A phenylalanine in a loop, with a helical tryptophan nearby, marks this site on a bacterial DUF4326 domain-containing protein. The starting design is a 92-residue minibinder that meets the site with its first and fourth helices. All structures and outcomes here are computed predictions, not laboratory measurements.

Target sequence: MTAPRRVQRTRKAGQPGIPDGARYVGRPTRWGNPFRISHDRRGPVVHCPDGSELFGFADDANARDWAVAEFRVWIREPEQADLLAAARRALAGRDLACWCAVPAEGEPDHCHAAVLLQISNSPAEASS

Starting binder sequence: MKLSKKQKKKLKDEFIDAMKDFSKLIKRVKKKKNYKPTDKDRKVIKKFKKQFGKSAGEKLEKMIKNKEKISKEGIFELFRKLQRIFNKKLKQ

A model of the two together, with the target as the first chain:
């Protein structure tokens, strides 16, 4: 059995744009990345779920990478145990869709959906 | 003694400037095989130590001087530490 893949949701008139069998994990679903990015005159700002803000990113790509890195740590914290358990039940074995472009073969995926894919399909984490 | 709205804005602006200088310095170090600090870079490092303390400054210096791998994980951990220090200062 091959591992499930990250797929792209696309805009199609009159259709949700989610490939067959895939689960959409973007906002506003509970699977969305809660580390939101906004912009002000000083550049990108990452808004954390605890209400704190992160500043001083070099550019938009830098801020996006940090938002996903923060998500990876955050989803594994004990406070997110119920969410992680729900993700394992709902997302395991399924392709995960997001608006983000799917990376070329061999390139890293900069989307939070890649984090969910790994977490939901990693059986070793359940024993802890 | 609480910080005023104006003082908090000034501290936030100074933090953002420092973090952007840090990010630019890291990019310069990563681009060059035989990186050597310029006088401008040394001033950035000195300001960084003053603002974030000796421990954070020494970690930055090790990343630059030893040419030890500037890993994405190491940069992320340092960035998180700096953000936490700043957020604590705003609360006091």
């Amino acid at each position: 059995m091959t591992a499930p893949r990250r797929v792209q949701r696309t805009r199609k008139a009159g259709q949700p744009g989610i490939p067959d069998g895939a689960r959409y994990v973007g906002r506003p679903t509970r699977w969305g990345n809660p580390f939101r990015i906004s912009h002000d005159r000083r550049g990108p700002v990452v808004h954390c779920p605890d209400g704190s803000e992160l500043f001083g990113f070099a550019d938009d790509a830098n801020a996006r990478d940090w938002a996903v890195a923060e998500f990876r740590v955050w989803i594994r914290e004990p406070e997110q145990a119920d969410l992680l358990a729900a993700a394992r039940r709902a997302l395991a074995g399924r392709d995960l869709a997001c608006w983000c472009a799917v990376p070329a073969e061999g390139e890293p995926d900069h989307c939070h959906a890649a984090v969910l894919l790994q977490i939901s399909n990693s059986p070793a984490e359940a024993s802890s | 003694m609480k910080l005023s709205k104006k003082q908090k804005k000034k501290l936030k602006d100074e933090f953002i400037d420092a973090m952007k200088d840090f990010s630019k310095l890291i990019k310069r170090v990563k681009k060059k095989k035989n990186y050597k600090p310029t006088d401008k870079d040394r001033k950035v490092i000195k300001k960084f130590k003053k603002q974030f303390g000796k421990s954070a400054g020494e970690k930055l210096e090790k990343m630059i001087k030893n040419k030890e791998k500037i890993s994405k994980e190491g940069i992320f951990e340092l960035f998180r530490k700096l953000q936490r220090i700043f957020n604590k200062k705003l609360k006091q």

Binder helix 1 lies against the target's Arg42, Phe55, Gly56 and Asp59, while helix 4 reaches from Phe55 to the target helix bearing Trp66 and Glu70. Each trial modifies the incumbent, the best design so far, and is judged against it.

## Trial 1: K72F, R80H

In binder helix 4, Lys72 has no steady partner, and Arg80 forms a salt bridge with target Glu70. Predicted binding is essentially unchanged, so the starting design stays. Phe72 rests against target Asp65, Trp66 and Ala69, and His80 hydrogen-bonds to Glu70. The added packing may offset the lost charge pair, or both changes may matter little.

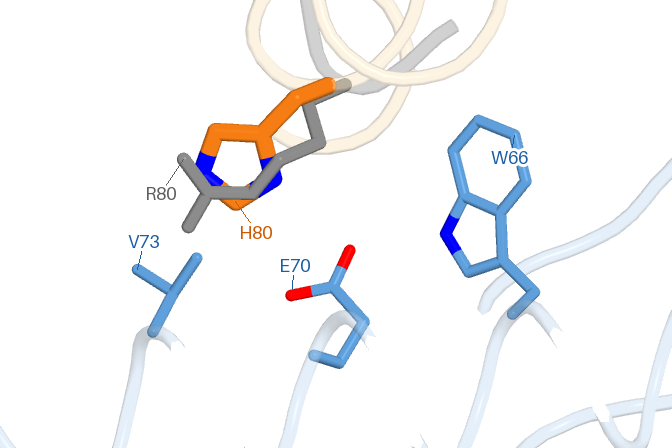
R80H beside target Trp66, Glu70 and Val73, with the old side chain gray, the new one orange and target residues blue. Throughout, dashed lines are the polar contacts of just the one model drawn; the text follows the consensus of the predictions, so the two can differ.

## Trial 2: I16N, I75H, N87D

Binder Ile16 touches target Arg42 and Phe55, Ile75 touches Trp66, and Asn87 grazes Ser52 and Glu53. The set is expected to reduce affinity sharply. No reliable complex emerges, possibly because polar side chains replace the hydrocarbon covering the target's aromatic rings.

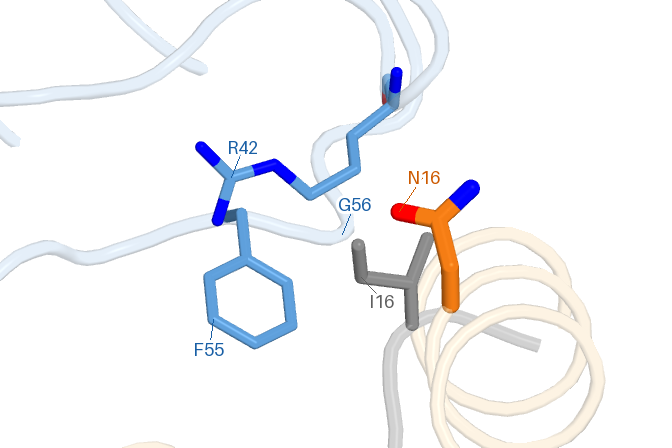
I16N with target Arg42, Phe55 and Gly56.

## Trial 3: K12L, F15W, F79V

Binder Lys12 and Phe15 lie against target Phe55, while Phe79 meets Phe57 and Trp66. Predicted binding is greatly reduced, and the binder's placement becomes uncertain. Valine may leave a gap where the ring sat, or tryptophan may crowd its neighbors.

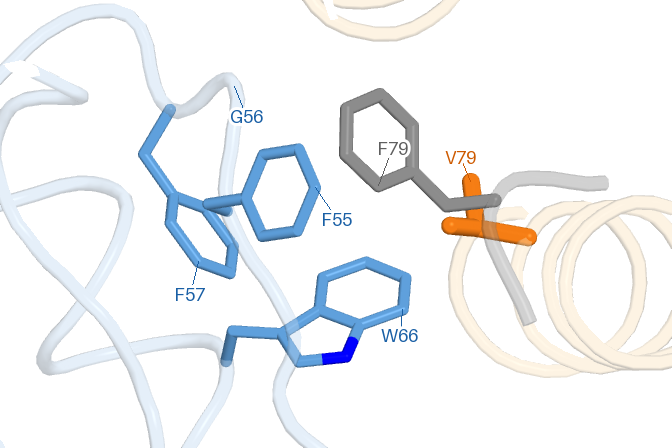
F79V with target Phe55, Gly56, Phe57 and Trp66.

## Trial 4: F15V, I16M, F76L

Binder Phe15 and Ile16 share target Phe55, with Ile16 also reaching Arg42, and binder Phe76 spans Trp66, Ala69, Glu70 and Val73. These substitutions are expected to hurt badly, and they leave no dependable pose. All remain hydrophobic, which suggests that shape matters as well as greasiness.

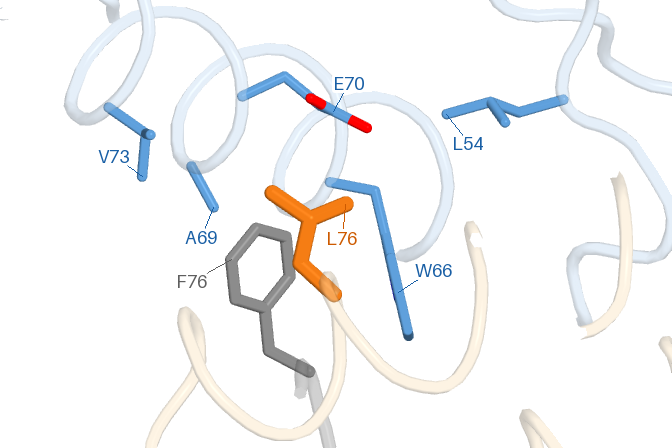
F76L with target Leu54, Trp66, Ala69, Glu70 and Val73.

## Trial 5: D13E, F76M

Binder Asp13 pairs with target Arg42, and Phe76 covers the target helix around Trp66. Predicted binding falls steeply, with no trustworthy contacts to inspect. The longer acid may misalign the salt bridge, or flexible methionine may be a poor substitute for a flat ring.

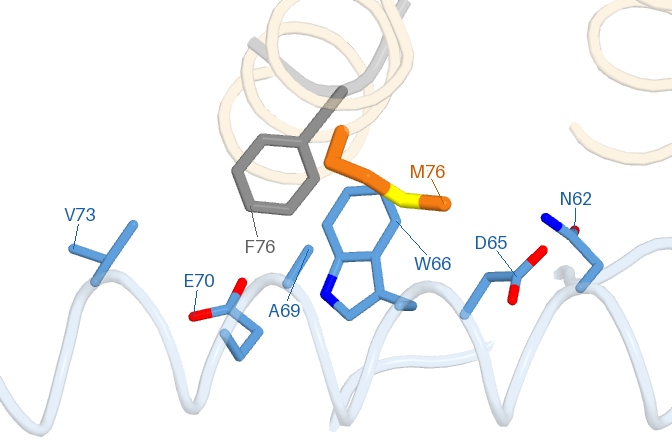
F76M with target Trp66, Ala69, Glu70 and Val73.

## Trial 6: R80H, Q83N

Binder Arg80 bridges to target Glu70, while Gln83 touches Leu54 and hydrogen-bonds to the Phe55 backbone. Predicted binding is reduced, and the pose is uncertain. Since R80H is tolerated in trial 1, suspicion falls on the shorter reach of asparagine.

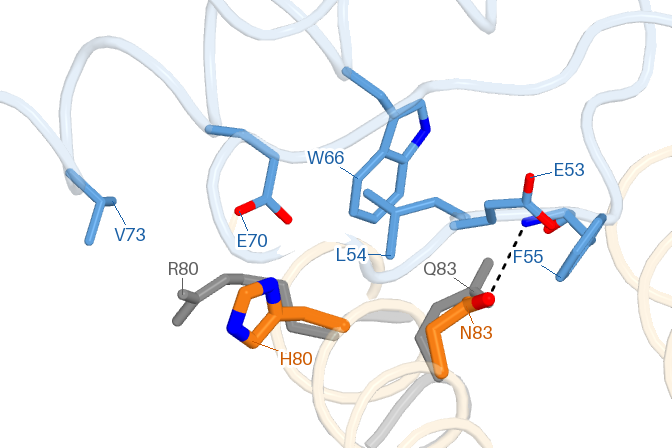
Q83N and R80H with target Leu54, Phe55, Trp66 and Glu70.

## Trial 7: K72P, F76H, N87V

Binder Phe76 sits on the target helix, whereas Lys72 has no lasting contact and Asn87 only brushes target Ser52 and Glu53. The combination is expected to reduce affinity. His76 keeps target Trp66, Ala69 and Glu70 and adds a hydrogen bond to the Trp66 backbone, but loses Val73. Neither Pro72 nor Val87 engages the target. Lost packing or proline's strain on helix 4 could be responsible.

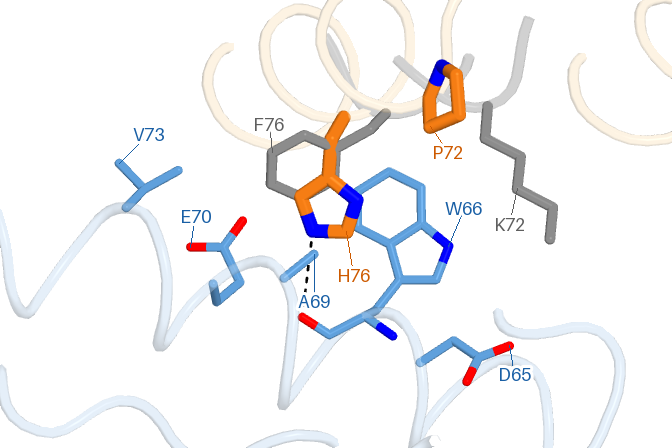
F76H and K72P with target Asp65, Trp66, Ala69, Glu70 and Val73.

## Trial 8: K72F, F76R, F86Y

In the incumbent, still the starting design, Lys72 is free, Phe76 covers the target helix and Phe86 touches target Phe55. Predicted binding is improved, and all three substitutions carry forward.

Phe72 now covers target Trp66 and Ala69. Arg76 lies along Trp66 and forms a salt bridge with Glu70, while Tyr86 keeps Phe55. In helix 1, binder Ser23 gains a hydrogen bond to the target's Gly56 backbone and contact with Phe57, and Lys24 reaches Ala58. Arginine plausibly suits a ring beside an acid, offering both a flat face and a positive charge, though no single substitution can take the credit.

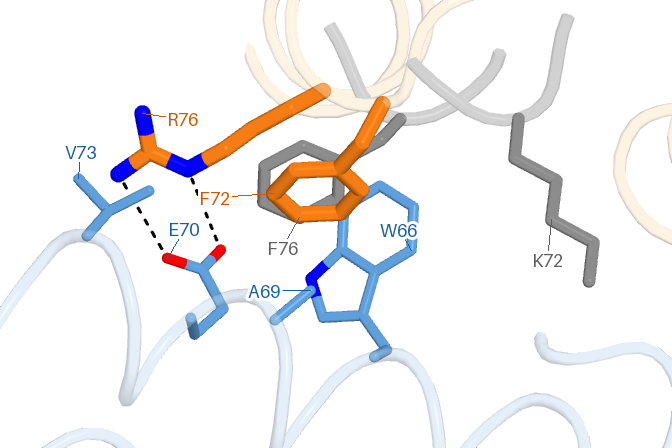
F76R and K72F with target Trp66, Ala69, Glu70 and Val73.

## Trial 9: R76S, F79V, Y86F

Binder Arg76 engages target Trp66 and Glu70, Phe79 meets Phe57 and Trp66, and Tyr86 touches Phe55. The changes are expected to hurt severely. The binder cannot be placed reliably, probably because serine and valine uncover Trp66 and give up a salt bridge.

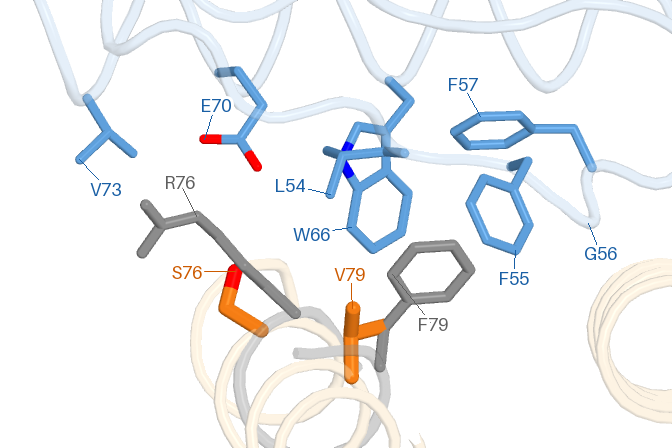
R76S and F79V laid onto the earlier design's pose, with target Phe57, Trp66 and Glu70.

## Trial 10: K20L, S23K, Q83M

Binder Lys20, Ser23 and Gln83 hydrogen-bond to the target backbone at Arg42, Gly56 and Phe55, respectively. Predicted binding is much reduced, with no convincing pose. Leucine and methionine cannot replace those bonds, and lysine may be too long for the space serine occupies.

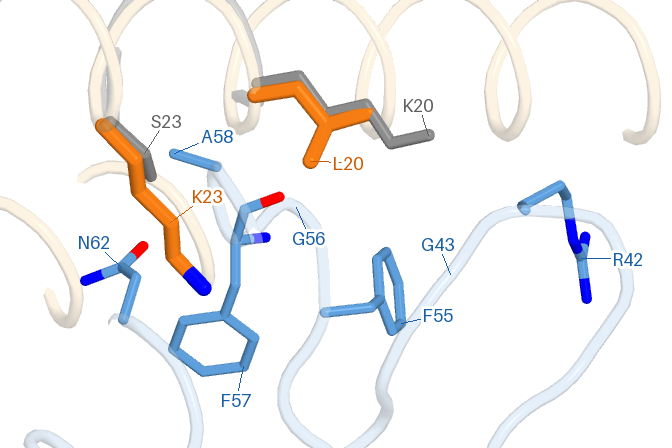
S23K and K20L laid onto the earlier design's pose, with target Arg42, Gly56, Phe57 and Ala58.

## Trial 11: F15W, F79M

Binder Phe15 rests on target Phe55, and Phe79 on Phe57 and Trp66. The pair is expected to reduce affinity greatly. Both new residues keep the same partners, so the contacts do not explain the loss. Trial 3 also alters both positions, leaving their roles unseparated.

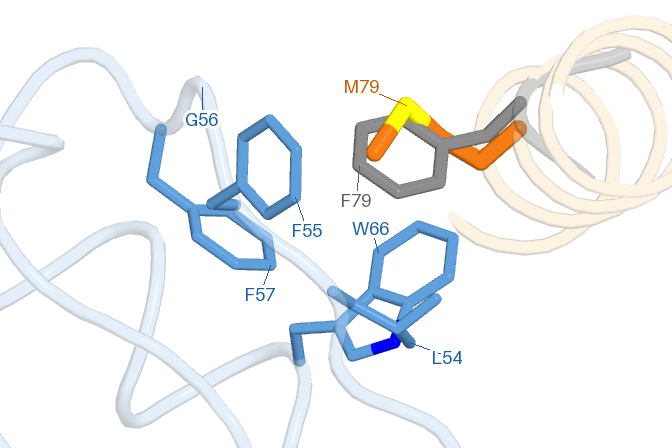
F79M with target Phe55, Phe57 and Trp66.

## Trial 12: K12Y, K20H, F72K

Binder Lys12 now has no steady partner, Lys20 bonds to the target backbone at Arg42 and Gly56, and Phe72 covers Trp66 and Ala69. Predicted binding drops sharply, and the arrangement is unresolved. Histidine may fall short of Arg42, and the ring at 72 may matter more now that Phe76 is gone.

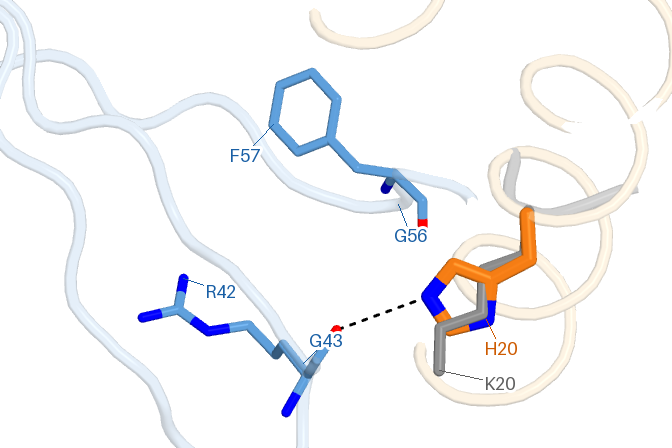
K20H with target Arg42, Gly43, Gly56 and Phe57.

## Trial 13: M19L, K30R

In binder helix 1, Met19 touches target Gly56, and Lys30 makes no regular contact. The pair is expected to enhance affinity and joins the incumbent. Leu19 meets target Phe55, Arg30 stays unengaged, and binder Lys20 loses its backbone bond to Gly56. A less flexible hydrophobic side chain against the ring is a plausible source of the gain, although an indirect effect of Arg30 remains possible.

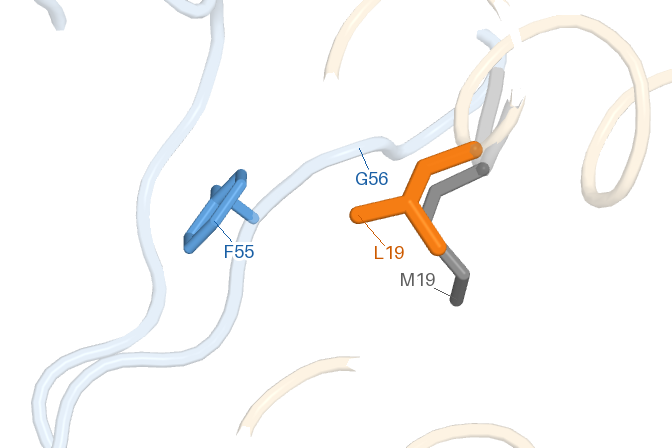
M19L with target Phe55 and Gly56.

## Trial 14: S71T, Q83N

Ser71 sits in a binder loop without a target partner, while Gln83 touches target Leu54 and Phe55 and bonds to the latter's backbone. Predicted binding is reduced. Thr71 remains free and Asn83 keeps the hydrogen bond, but neither Asn83 nor binder Leu19 packs against Phe55. Together with trial 6, this suggests that glutamine's extra carbon helps seat the binder.

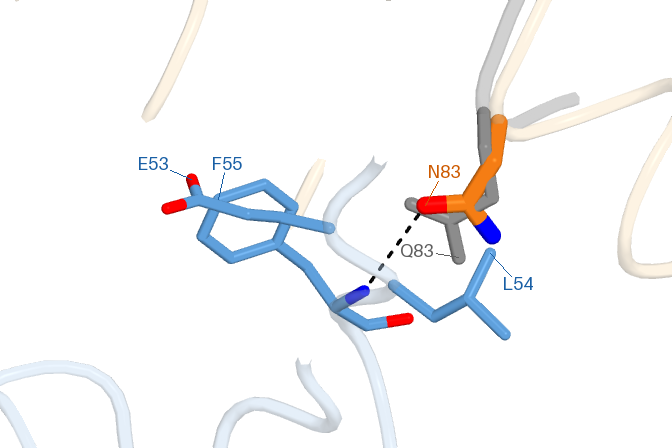
Q83N with target Glu53, Leu54 and Phe55.

## Trial 15: K9L, K24R, Y86E

Binder Lys9 lies near the similarly charged target Arg41, Lys24 touches Ala58, and Tyr86 touches Phe55. The set is expected to hurt. Leu9 only skims Arg41, while Arg24 and Glu86 retain the old partners. Placing an acid against Phe55 may cost more than relieving the repulsion gains.

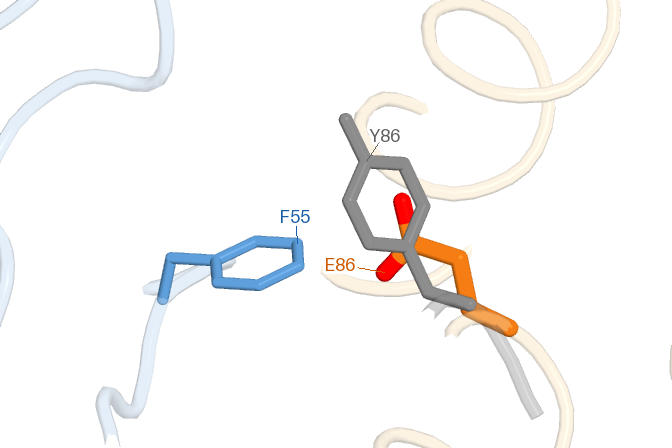
Y86E with target Phe55.

## Trial 16: K20E, F72T

Binder Lys20 bonds to the target's Arg42 backbone and touches Gly56, while Phe72 now spans Trp66, Ala69, Glu70 and Val73. Predicted binding is strongly reduced, and no credible complex results. Glutamate cannot donate lysine's hydrogen bond, and threonine probably covers too little of the target helix.

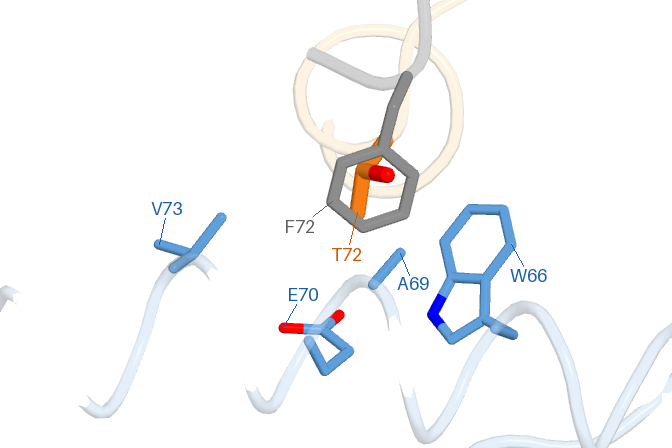
F72T laid onto the earlier design's pose, with target Trp66, Ala69, Glu70 and Val73.

## Trial 17: I16T, Q51Y, R80H

Binder Ile16 touches target Arg42 and Phe55, Gln51 in helix 2 has no steady contact, and Arg80 meets Leu54 and pairs with Glu70. These substitutions are expected to help, and all are kept. Thr16 retains both partners, Tyr51 stays off the interface, and His80 touches Leu54 and hydrogen-bonds to Glu70. Binder Arg76 may make another salt bridge to Glu70 dispensable, but the contacts offer no clear reason for a gain.

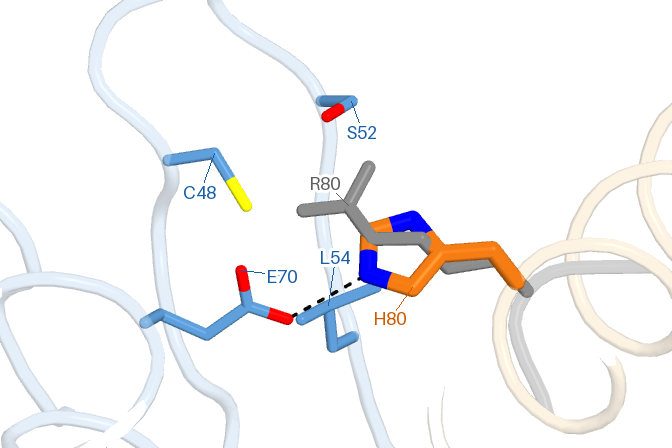
R80H with target Cys48, Ser52, Leu54 and Glu70.

## Trial 18: K9P, K20I, Q83E

Binder Lys9 sits near target Arg41, while Lys20 and Gln83 bond to the backbone at Arg42 and Phe55. Predicted binding is far weaker, with no settled pose. The loss of both side-chain donors is a likely cause, and proline may also distort helix 1.

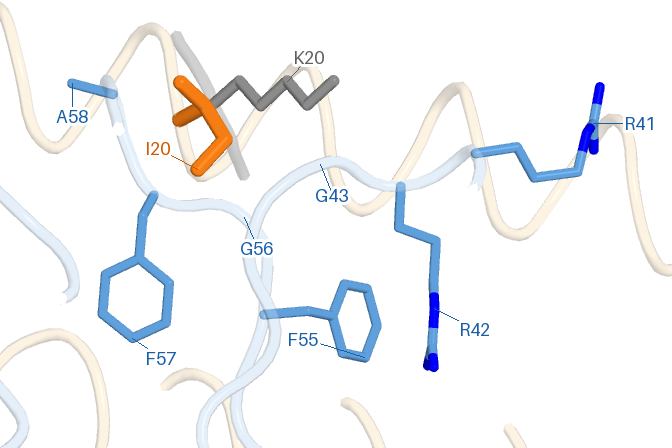
K20I laid onto the earlier design's pose, with target Arg41, Arg42, Phe55 and Gly56.

## The resulting design

The best design comes from trial 17, and its predicted binding is far better than that of the start. It carries I16T, M19L, K30R, Q51Y, K72F, F76R, R80H and F86Y.

Final binder sequence: MKLSKKQKKKLKDEFTDALKDFSKLIKRVRKKKNYKPTDKDRKVIKKFKKYFGKSAGEKLEKMIKNKEKISFEGIRELFHKLQRIYNKKLKQ

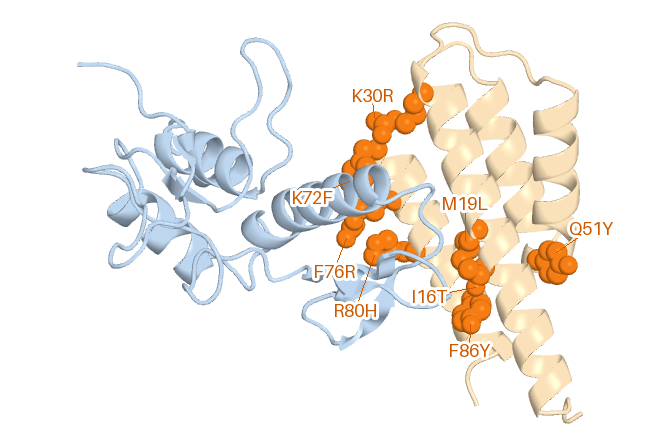
The final complex, with the target pale blue, the binder pale orange and side chains that differ from the start as orange spheres.

## What the target wants

The predictions favor close coverage of the target's aromatic residues, though every trial combines substitutions, so individual preferences are inferred. Binder Phe72, Ile75 and Phe79 surround target Trp66, with Phe79 also meeting Phe57. Around target Phe55, the favored binder has leucine at 19, an aromatic ring at 86, and threonine or isoleucine at 16. Binder Phe15 is worth keeping despite lacking a final target contact, since every set that replaces it fares much worse.

The predictions also favor hydrogen-bond donors of suitable length for the target's loop backbone: binder Lys20, Ser23 and Gln83. Among charged partners, binder Arg76 pairs with target Glu70, Lys27 with Asp59, and Asp13 with Arg41 in the final model. Position 80 accepts histidine or arginine.

They disfavor sets that replace Lys20 or Phe79, shorten Gln83, put an acid against target Phe55, introduce proline into the contacting helices, or leave neither 72 nor 76 aromatic.